# Mutations in a nanobody designed against the phenylalanine–tRNA ligase beta subunit

The starting design is a 125-residue nanobody modelled against the beta subunit of phenylalanine–tRNA ligase from Weeksellaceae, where it lies across several strands and reaches the neighbouring helices. All structures and changes in binding described here come from computation, not experiment.

Target sequence: MQRSNLNWRSSYVLEMPLKFKDIPKFNKIRRDLALLIDKNINYQDLYQTAKKNKSPFIKDINLFDVYEGKNLPEGKKSYAMSFELLNEEKTLEEKEISEVMDSLIKAFQKEYNAELRS

Starting design: QVQLVESGGGSVQAGGSLRLSCAASGRTFSDYTFAWFRQAPGKERENVAVISRDGDSTYYAESVKGRFTISRDNAKNTVYLQMNSLKPEDTAVYYCAAIEHRESDKRLSISKRYWGQGTQVTVSS

Modelled complex:
């Protein structure tokens, strides 16, 4: 860490990377999408679609919630994905964040007929 | 707040098994979704398995499907990852994460996550 240790500790991570040249000057922004998708859609496919997004601001993509309960339409499941965004040159503006998220939403809708949940 | 402590990591030969445990301290264990992530040197952290709050819904990465099982024991406030048929490619630091569901606007929201310290799993040929 800033000590001679690791930088990936829970809750307190942001400071001591093995590969960092510089500490980021701006905070990462996290945004989540809850998607309603066909049960046969693989998370890996969603992940790859998001990785193909040309935005330089998407730094991390994670699946953080799953639901396949009876209250969903037959053949559907819900996946919630988390996106960490960062511009290393300046603080991201809400317009820029919204544009990235809209692009992701449109891609998921087009490729998988995904719906936003709640 | 929740604090997570992973255990059960170690070295094993290919084909072997390990069971990871994630002990959660704090109140409201039943309010969290839990996940296991892993990170190999030089690679991005990846989802391995996710288990819903009620335990009835799970997700597994394709690379571990059929070999790994996530479970939770609400009486012991513990999440498990049973890892069978281990391969050298499974070598990584494994992290437990607790995810708090949060209401936000309809399209953009923020979840709150708590991470454990990680436990090393090494699988040799």

Residues are numbered sequentially along each chain, without an antibody scheme. The binder's CDR3 loop pairs its backbone with target Asp32 and covers target Phe64. CDR1 meets target Asp65, while CDR2 and the framework lie along the target segment from Asn62 to Glu68. Each round mutates the best design so far.

## Round 1: Ser57Thr

Once Ser57Thr is in the sequence, predicted affinity is lower than that of the starting design. In CDR2, Ser57 rests against target Val66 and hydrogen-bonds to the backbone of target Glu68. Threonine keeps the hydroxyl but adds a methyl group that may crowd this spot, although the mutant cannot be placed reliably enough to tell.

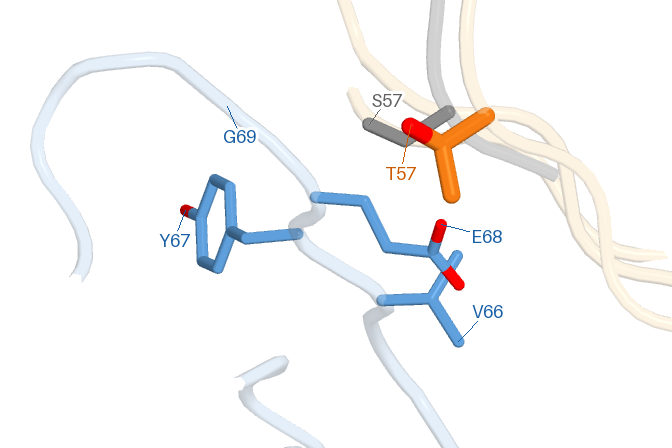
Ser57Thr near target Val66, Tyr67 and Glu68, with the old side chain in gray, the new one in orange and target residues in blue. Throughout, dashed lines are the polar contacts of just the one model drawn; the text goes by what most predictions agree on, which may be fewer bonds.

## Round 2: His101Tyr

The His101Tyr form is predicted to perform far worse than the best design so far. His101 in CDR3 lies against target Asp65 and hydrogen-bonds to it. The mutant has no dependable pose, possibly because the longer tyrosine cannot offer its hydroxyl at the same distance.

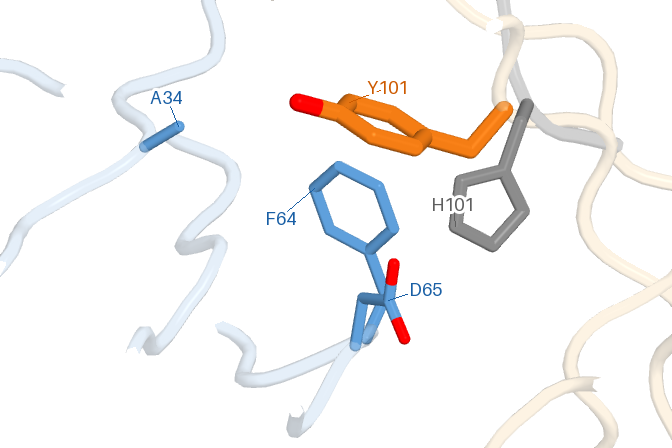
His101Tyr beside target Ala34, Phe64 and Asp65.

## Round 3: Thr33Phe

Thr33Phe is expected to weaken binding sharply. Thr33 in CDR1 also touches and hydrogen-bonds to target Asp65. Phenylalanine removes the hydroxyl and would bring a large nonpolar ring up to a carboxylate, which may explain why no convincing complex emerges.

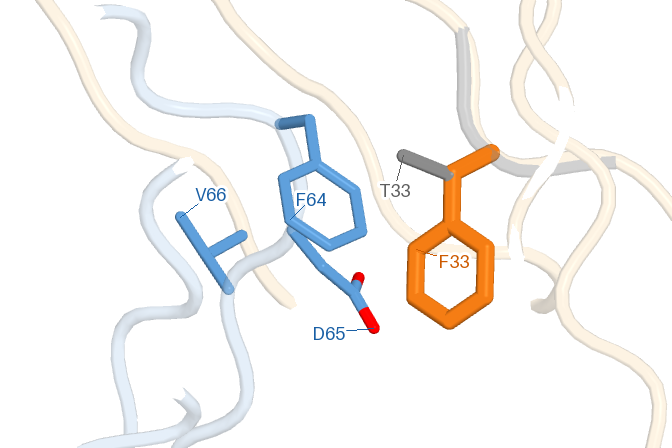
Thr33Phe overlaid on the earlier pose, with target Phe64, Asp65 and Val66.

## Round 4: Tyr114Trp

If the binder acquires Tyr114Trp, the modelled complex is much less stable. Tyr114 in CDR3 has no consistent contact with the target, and the mutant's placement is uncertain. The contacts do not explain this loss, though an effect on loop shape is possible.

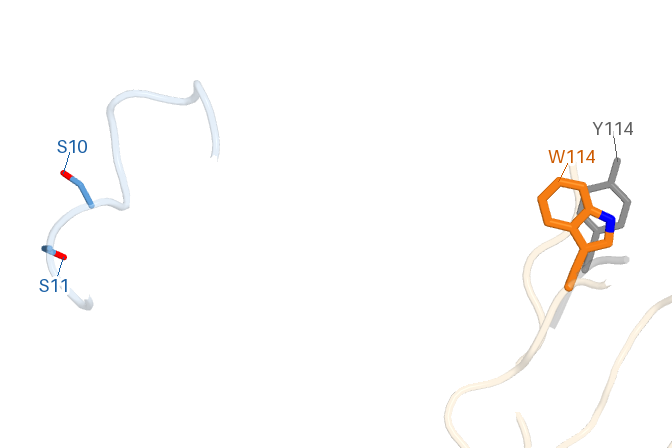
Tyr114Trp with target Ser10 and Ser11.

## Round 5: Ser111Arg

Relative to the best design so far, Ser111Arg greatly lowers computed affinity. Ser111 in CDR3 hydrogen-bonds to target Asp32 through both backbone and side chain, and sits against target Phe64. Arginine could in principle pair with the aspartate, but the mutant finds no clear pose, suggesting too little room for it.

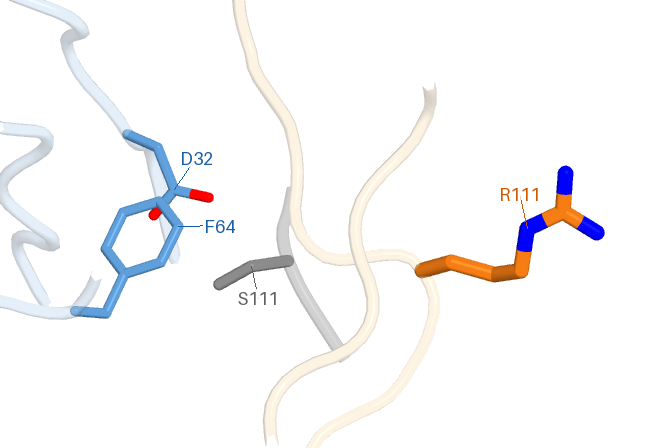
Ser111Arg superimposed on the earlier pose, beside target Asp32 and Phe64.

## Round 6: Val50Ser

The Val50Ser binder is predicted to bind much more weakly. Val50 in CDR2 makes a hydrophobic contact with target Val66. The mutant's contacts cannot be assigned, but a smaller, polar serine would probably cover that nonpolar side chain poorly.

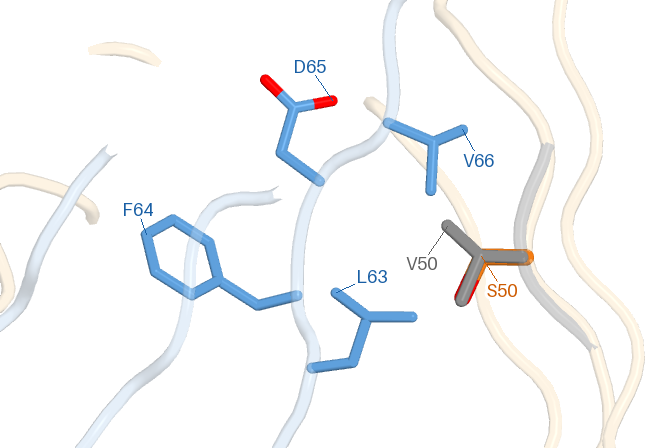
Val50Ser placed on the earlier pose, along target Leu63 to Val66.

## Round 7: Arg107Gln

With Arg107Gln in place, predicted affinity is lower. Arg107 in CDR3 forms a salt bridge with Asp102 on a target helix and leans on target Leu116. Neutral glutamine cannot keep the charge pairing, a plausible cause of the decline, although the new arrangement is unresolved.

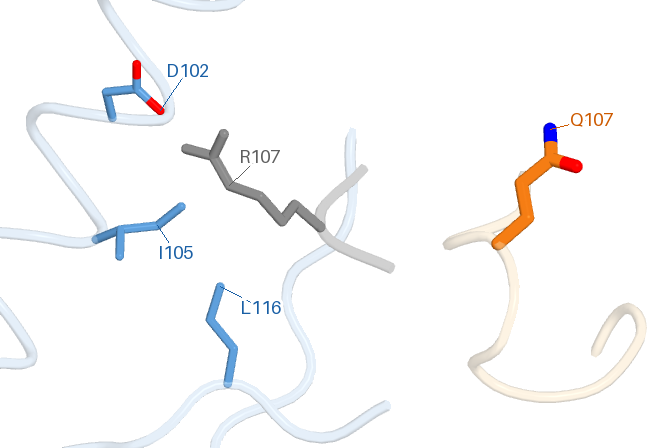
Arg107Gln overlaid on the earlier pose, with target Asp102, Ile105 and Leu116.

## Round 8: His101Asn/Arg113Asn

Against the target, the His101Asn/Arg113Asn form is computed to perform worse than the best design so far. In CDR3, Asn101 retains the histidine's hydrogen bond and packing with target Asp65. Binder Arg113 forms a salt bridge with target Glu84 and a hydrogen bond with target Ser82, while lying against the like-charged target Arg30. Asn113 exchanges these for a hydrogen bond to that arginine.

The binder also moves, so its Asn47 no longer packs against target Leu63 and its Arg107 leaves target Asp102 and Leu116. The lost salt bridges may outweigh any relief of repulsion, but neither mutation is tested alone.

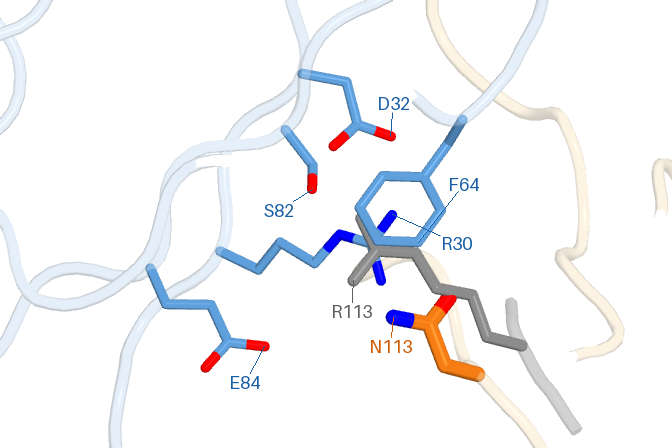
Arg113Asn among target Arg30, Ser82 and Glu84.

## Round 9: Arg107Val/Arg113Lys

Arg107Val/Arg113Lys is expected to weaken binding severely. Of these CDR3 replacements, valine cannot form the salt bridge to target Asp102, and lysine keeps its charge but may not span target Ser82 and Glu84 as arginine does. No trustworthy pose results, and the two effects cannot be separated.

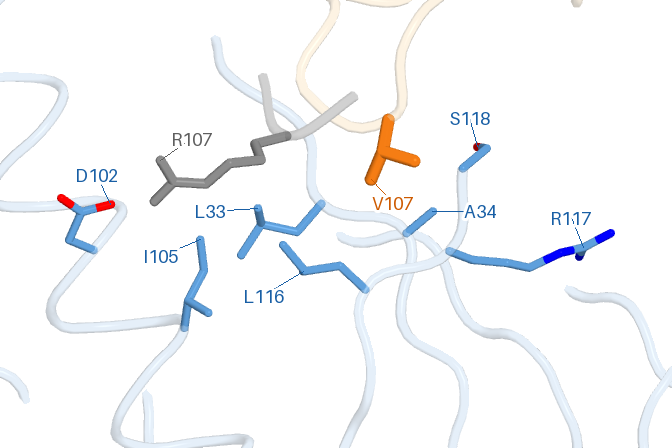
Arg107Val set on the earlier pose, near target Asp102, Ile105 and Leu116.

## Round 10: Ile110Leu

When the binder takes on Ile110Leu, the predicted complex is less stable. Ile110 in CDR3 only grazes target Arg30, Arg31 and Asp32, and the leucine form has no well-defined placement. Such marginal contacts leave the result unexplained.

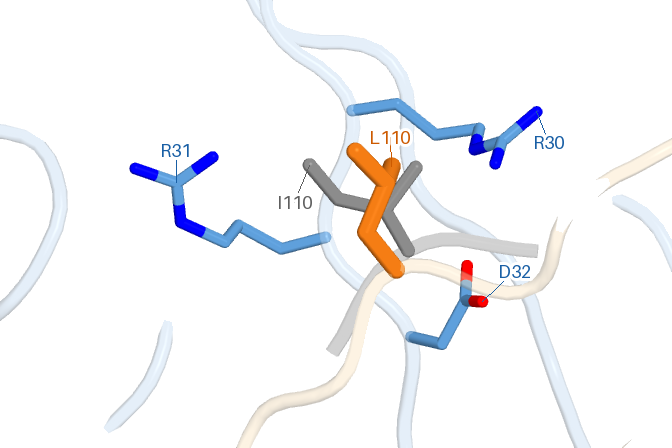
Ile110Leu alongside target Arg30, Arg31 and Asp32.

## Round 11: Ser111Ile

With the starting design still the baseline, Ser111Ile lowers predicted affinity. Isoleucine might suit target Phe64, but it lacks the hydroxyl that bonds to target Asp32, and the mutant's pose is uncertain. Together with the arginine result, this suggests that a small polar residue fits this CDR3 position.

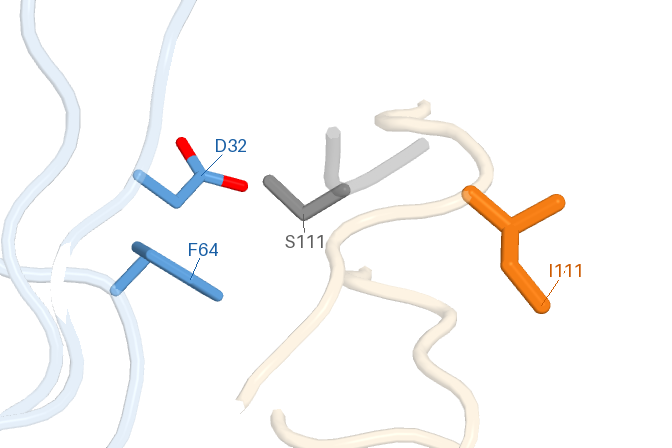
Ser111Ile superimposed on the earlier pose, with target Asp32 and Phe64.

## Round 12: Ile99Trp/Ile110Gly

The Ile99Trp/Ile110Gly binder is predicted to bind more strongly than the best design so far. In CDR3, Trp99 takes over the isoleucine's contact with target Phe64, while Gly110 makes no persistent contact where Ile110 brushed the target. The binder repositions, giving up packing between its Asn47 and target Leu63, its Arg107 and target Leu116, and its Leu108 and target Met101.

The broad indole ring may cover the phenylalanine better, and glycine may let the loop bend more freely, but the gain belongs to the pair. Both mutations are carried forward.

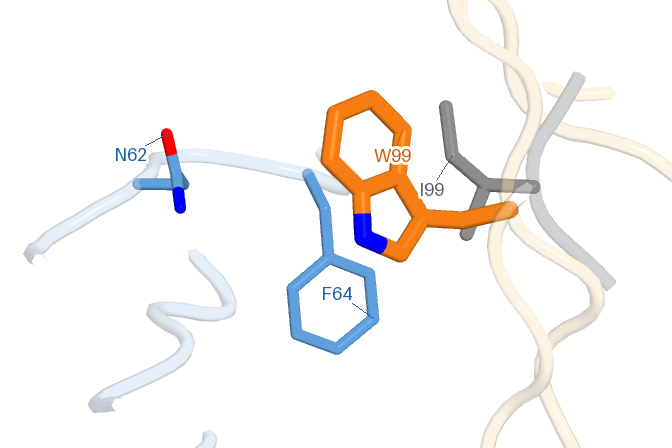
Ile99Trp next to target Asn62 and Phe64.

## Round 13: Lys106Val/Ser111Gln

Once Lys106Val/Ser111Gln is added, computed affinity falls below that of the round 12 design. Neither lysine nor valine at CDR3 position 106 engages the target consistently. Binder Ser111, by now only lightly touching target Arg30, Asp32 and Phe64, becomes a glutamine with no lasting contact, and the pose changes. A preference for serine would fit, but these faint contacts explain little.

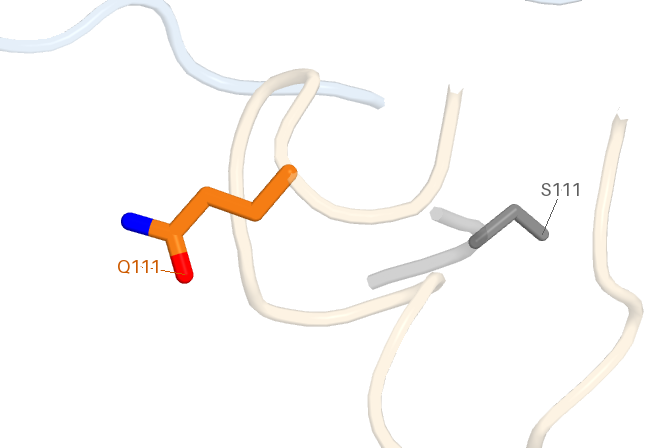
Ser111Gln with the previous binder overlaid on the new pose and no target residue near enough to draw.

## Round 14: Tyr59Ile

The Tyr59Ile form is predicted to fare far worse than the best design so far. Tyr59 in CDR2 lays its ring against target Tyr43 and Leu63, where a helix meets a strand. Isoleucine yields no reliable pose, suggesting that hydrophobicity without the ring's reach and flat shape is insufficient.

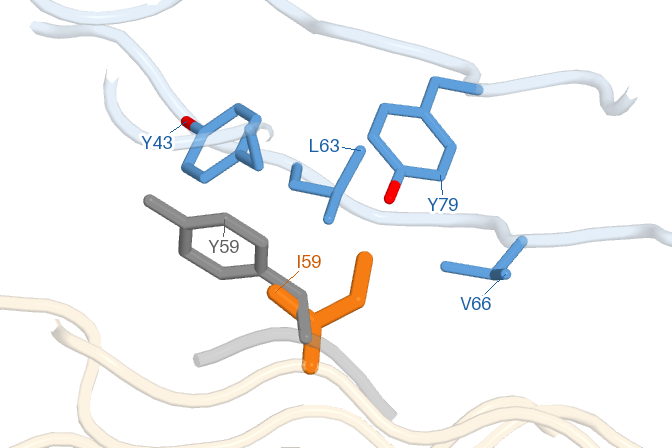
Tyr59Ile with target Tyr43, Leu63, Val66 and Tyr79.

## Round 15: Lys106His

Lys106His is expected to improve binding greatly. Whereas Lys106 in CDR3 has no stable partner, His106 nestles against Leu33 on a target strand and Met101 and Ile105 on a target helix. A compact, largely neutral ring plausibly suits this hydrophobic patch better than charged lysine. Valine does not engage the patch in round 13, so shape may matter too, although that design also changes position 111.

As the binder settles differently, its Gly110 gains a backbone-to-backbone hydrogen bond with target Arg30, and its Ser111 backbone bonds to target Asp32 again. Lys106His is carried forward with Ile99Trp/Ile110Gly.

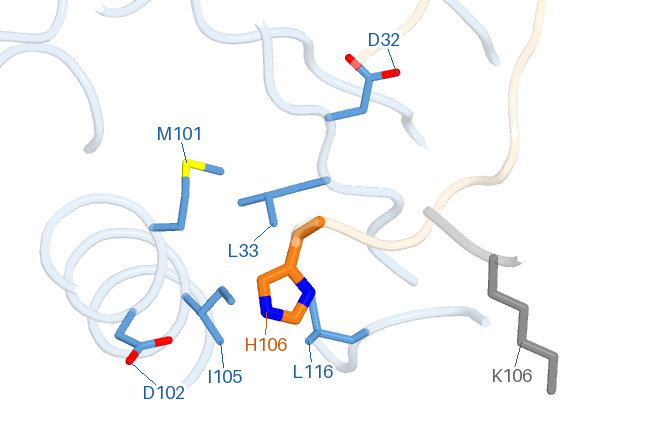
Lys106His with the previous binder overlaid on the new pose, near target Leu33, Met101 and Ile105.

## Round 16: Tyr59Lys

If this triple mutant acquires Tyr59Lys, the modelled complex is far less stable. Lysine would replace the CDR2 ring on target Tyr43 and Leu63 with a flexible, charged chain. That is probably a poor match for a largely nonpolar surface, and no clear binding mode emerges.

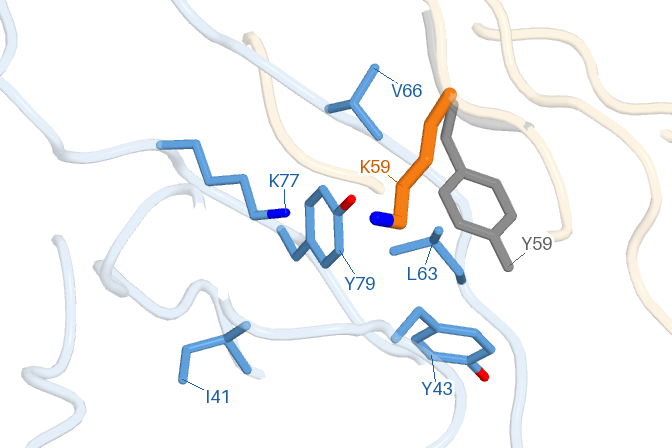
Tyr59Lys placed on the earlier pose, near target Tyr43, Leu63 and Lys77.

## Round 17: Tyr59Gly

Compared with the best design so far, Tyr59Gly lowers predicted affinity steeply. Glycine leaves no side chain to meet target Tyr43 and Leu63, and the mutant cannot be positioned with confidence. Isoleucine, lysine and glycine all lack the aromatic ring, making its loss the likeliest shared cause.

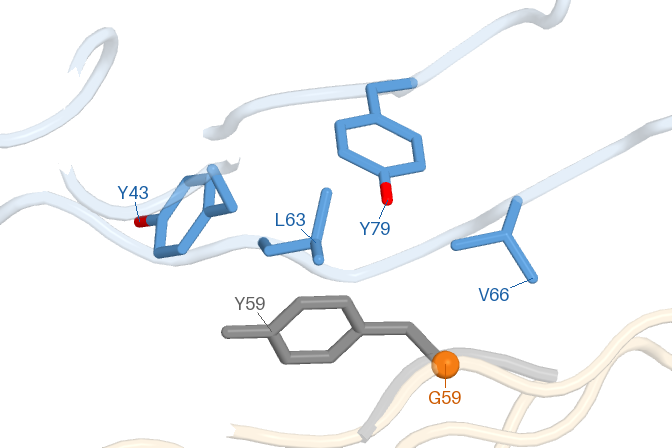
Tyr59Gly overlaid on the earlier pose, with target Tyr43, Leu63, Val66 and Tyr79.

## The resulting design: Ile99Trp/Lys106His/Ile110Gly

The best design overall carries Ile99Trp/Lys106His/Ile110Gly, all in CDR3. It is predicted to bind far better than the starting design, and its interface is modelled with confidence.

Final design: QVQLVESGGGSVQAGGSLRLSCAASGRTFSDYTFAWFRQAPGKERENVAVISRDGDSTYYAESVKGRFTISRDNAKNTVYLQMNSLKPEDTAVYYCAAWEHRESDHRLSGSKRYWGQGTQVTVSS

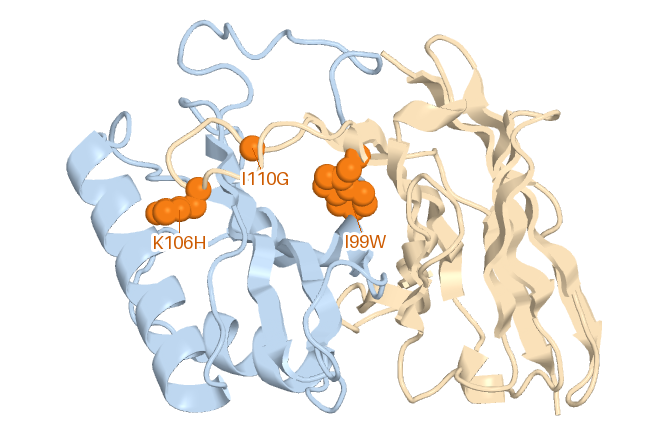
The whole final complex, with the target in pale blue, the binder in pale orange and the side chains changed by Ile99Trp/Lys106His/Ile110Gly as orange spheres.

## What this target wants from a binder

The predictions favor rings on the target's nonpolar patches: binder His106 on target Leu33, Met101 and Ile105, and binder Tyr59 on target Tyr43 and Leu63. Binder Trp99, on target Asn62 and Phe64, is favored together with glycine at binder position 110. A compact hydrophobic residue, binder Val50, covers target Leu63 and Val66.

Polar sites appear to need hydrogen-bonding side chains of modest size. Binder Ser111 meets target Asp32, binder His101 meets target Asp65, and binder Thr33 and Ser57 bond to the target backbone at Phe64 and Glu68, respectively. Binder Arg113 forms salt bridges with target Asp60 and Glu84. Framework Glu44 and Arg45 pair with target Lys51 and Asp60, though no round tests them.

The predictions disfavor enlarging binder residues 33, 57, 101 or 111, placing serine at 50 and removing the ring at 59. Every design that replaces binder Arg107 or Arg113 also has weaker predicted binding, although Arg107 is not among the final contacts and Arg113 is never changed alone. Even conservative mutations at positions with little target contact, such as Ile110Leu and Tyr114Trp, can carry a predicted cost.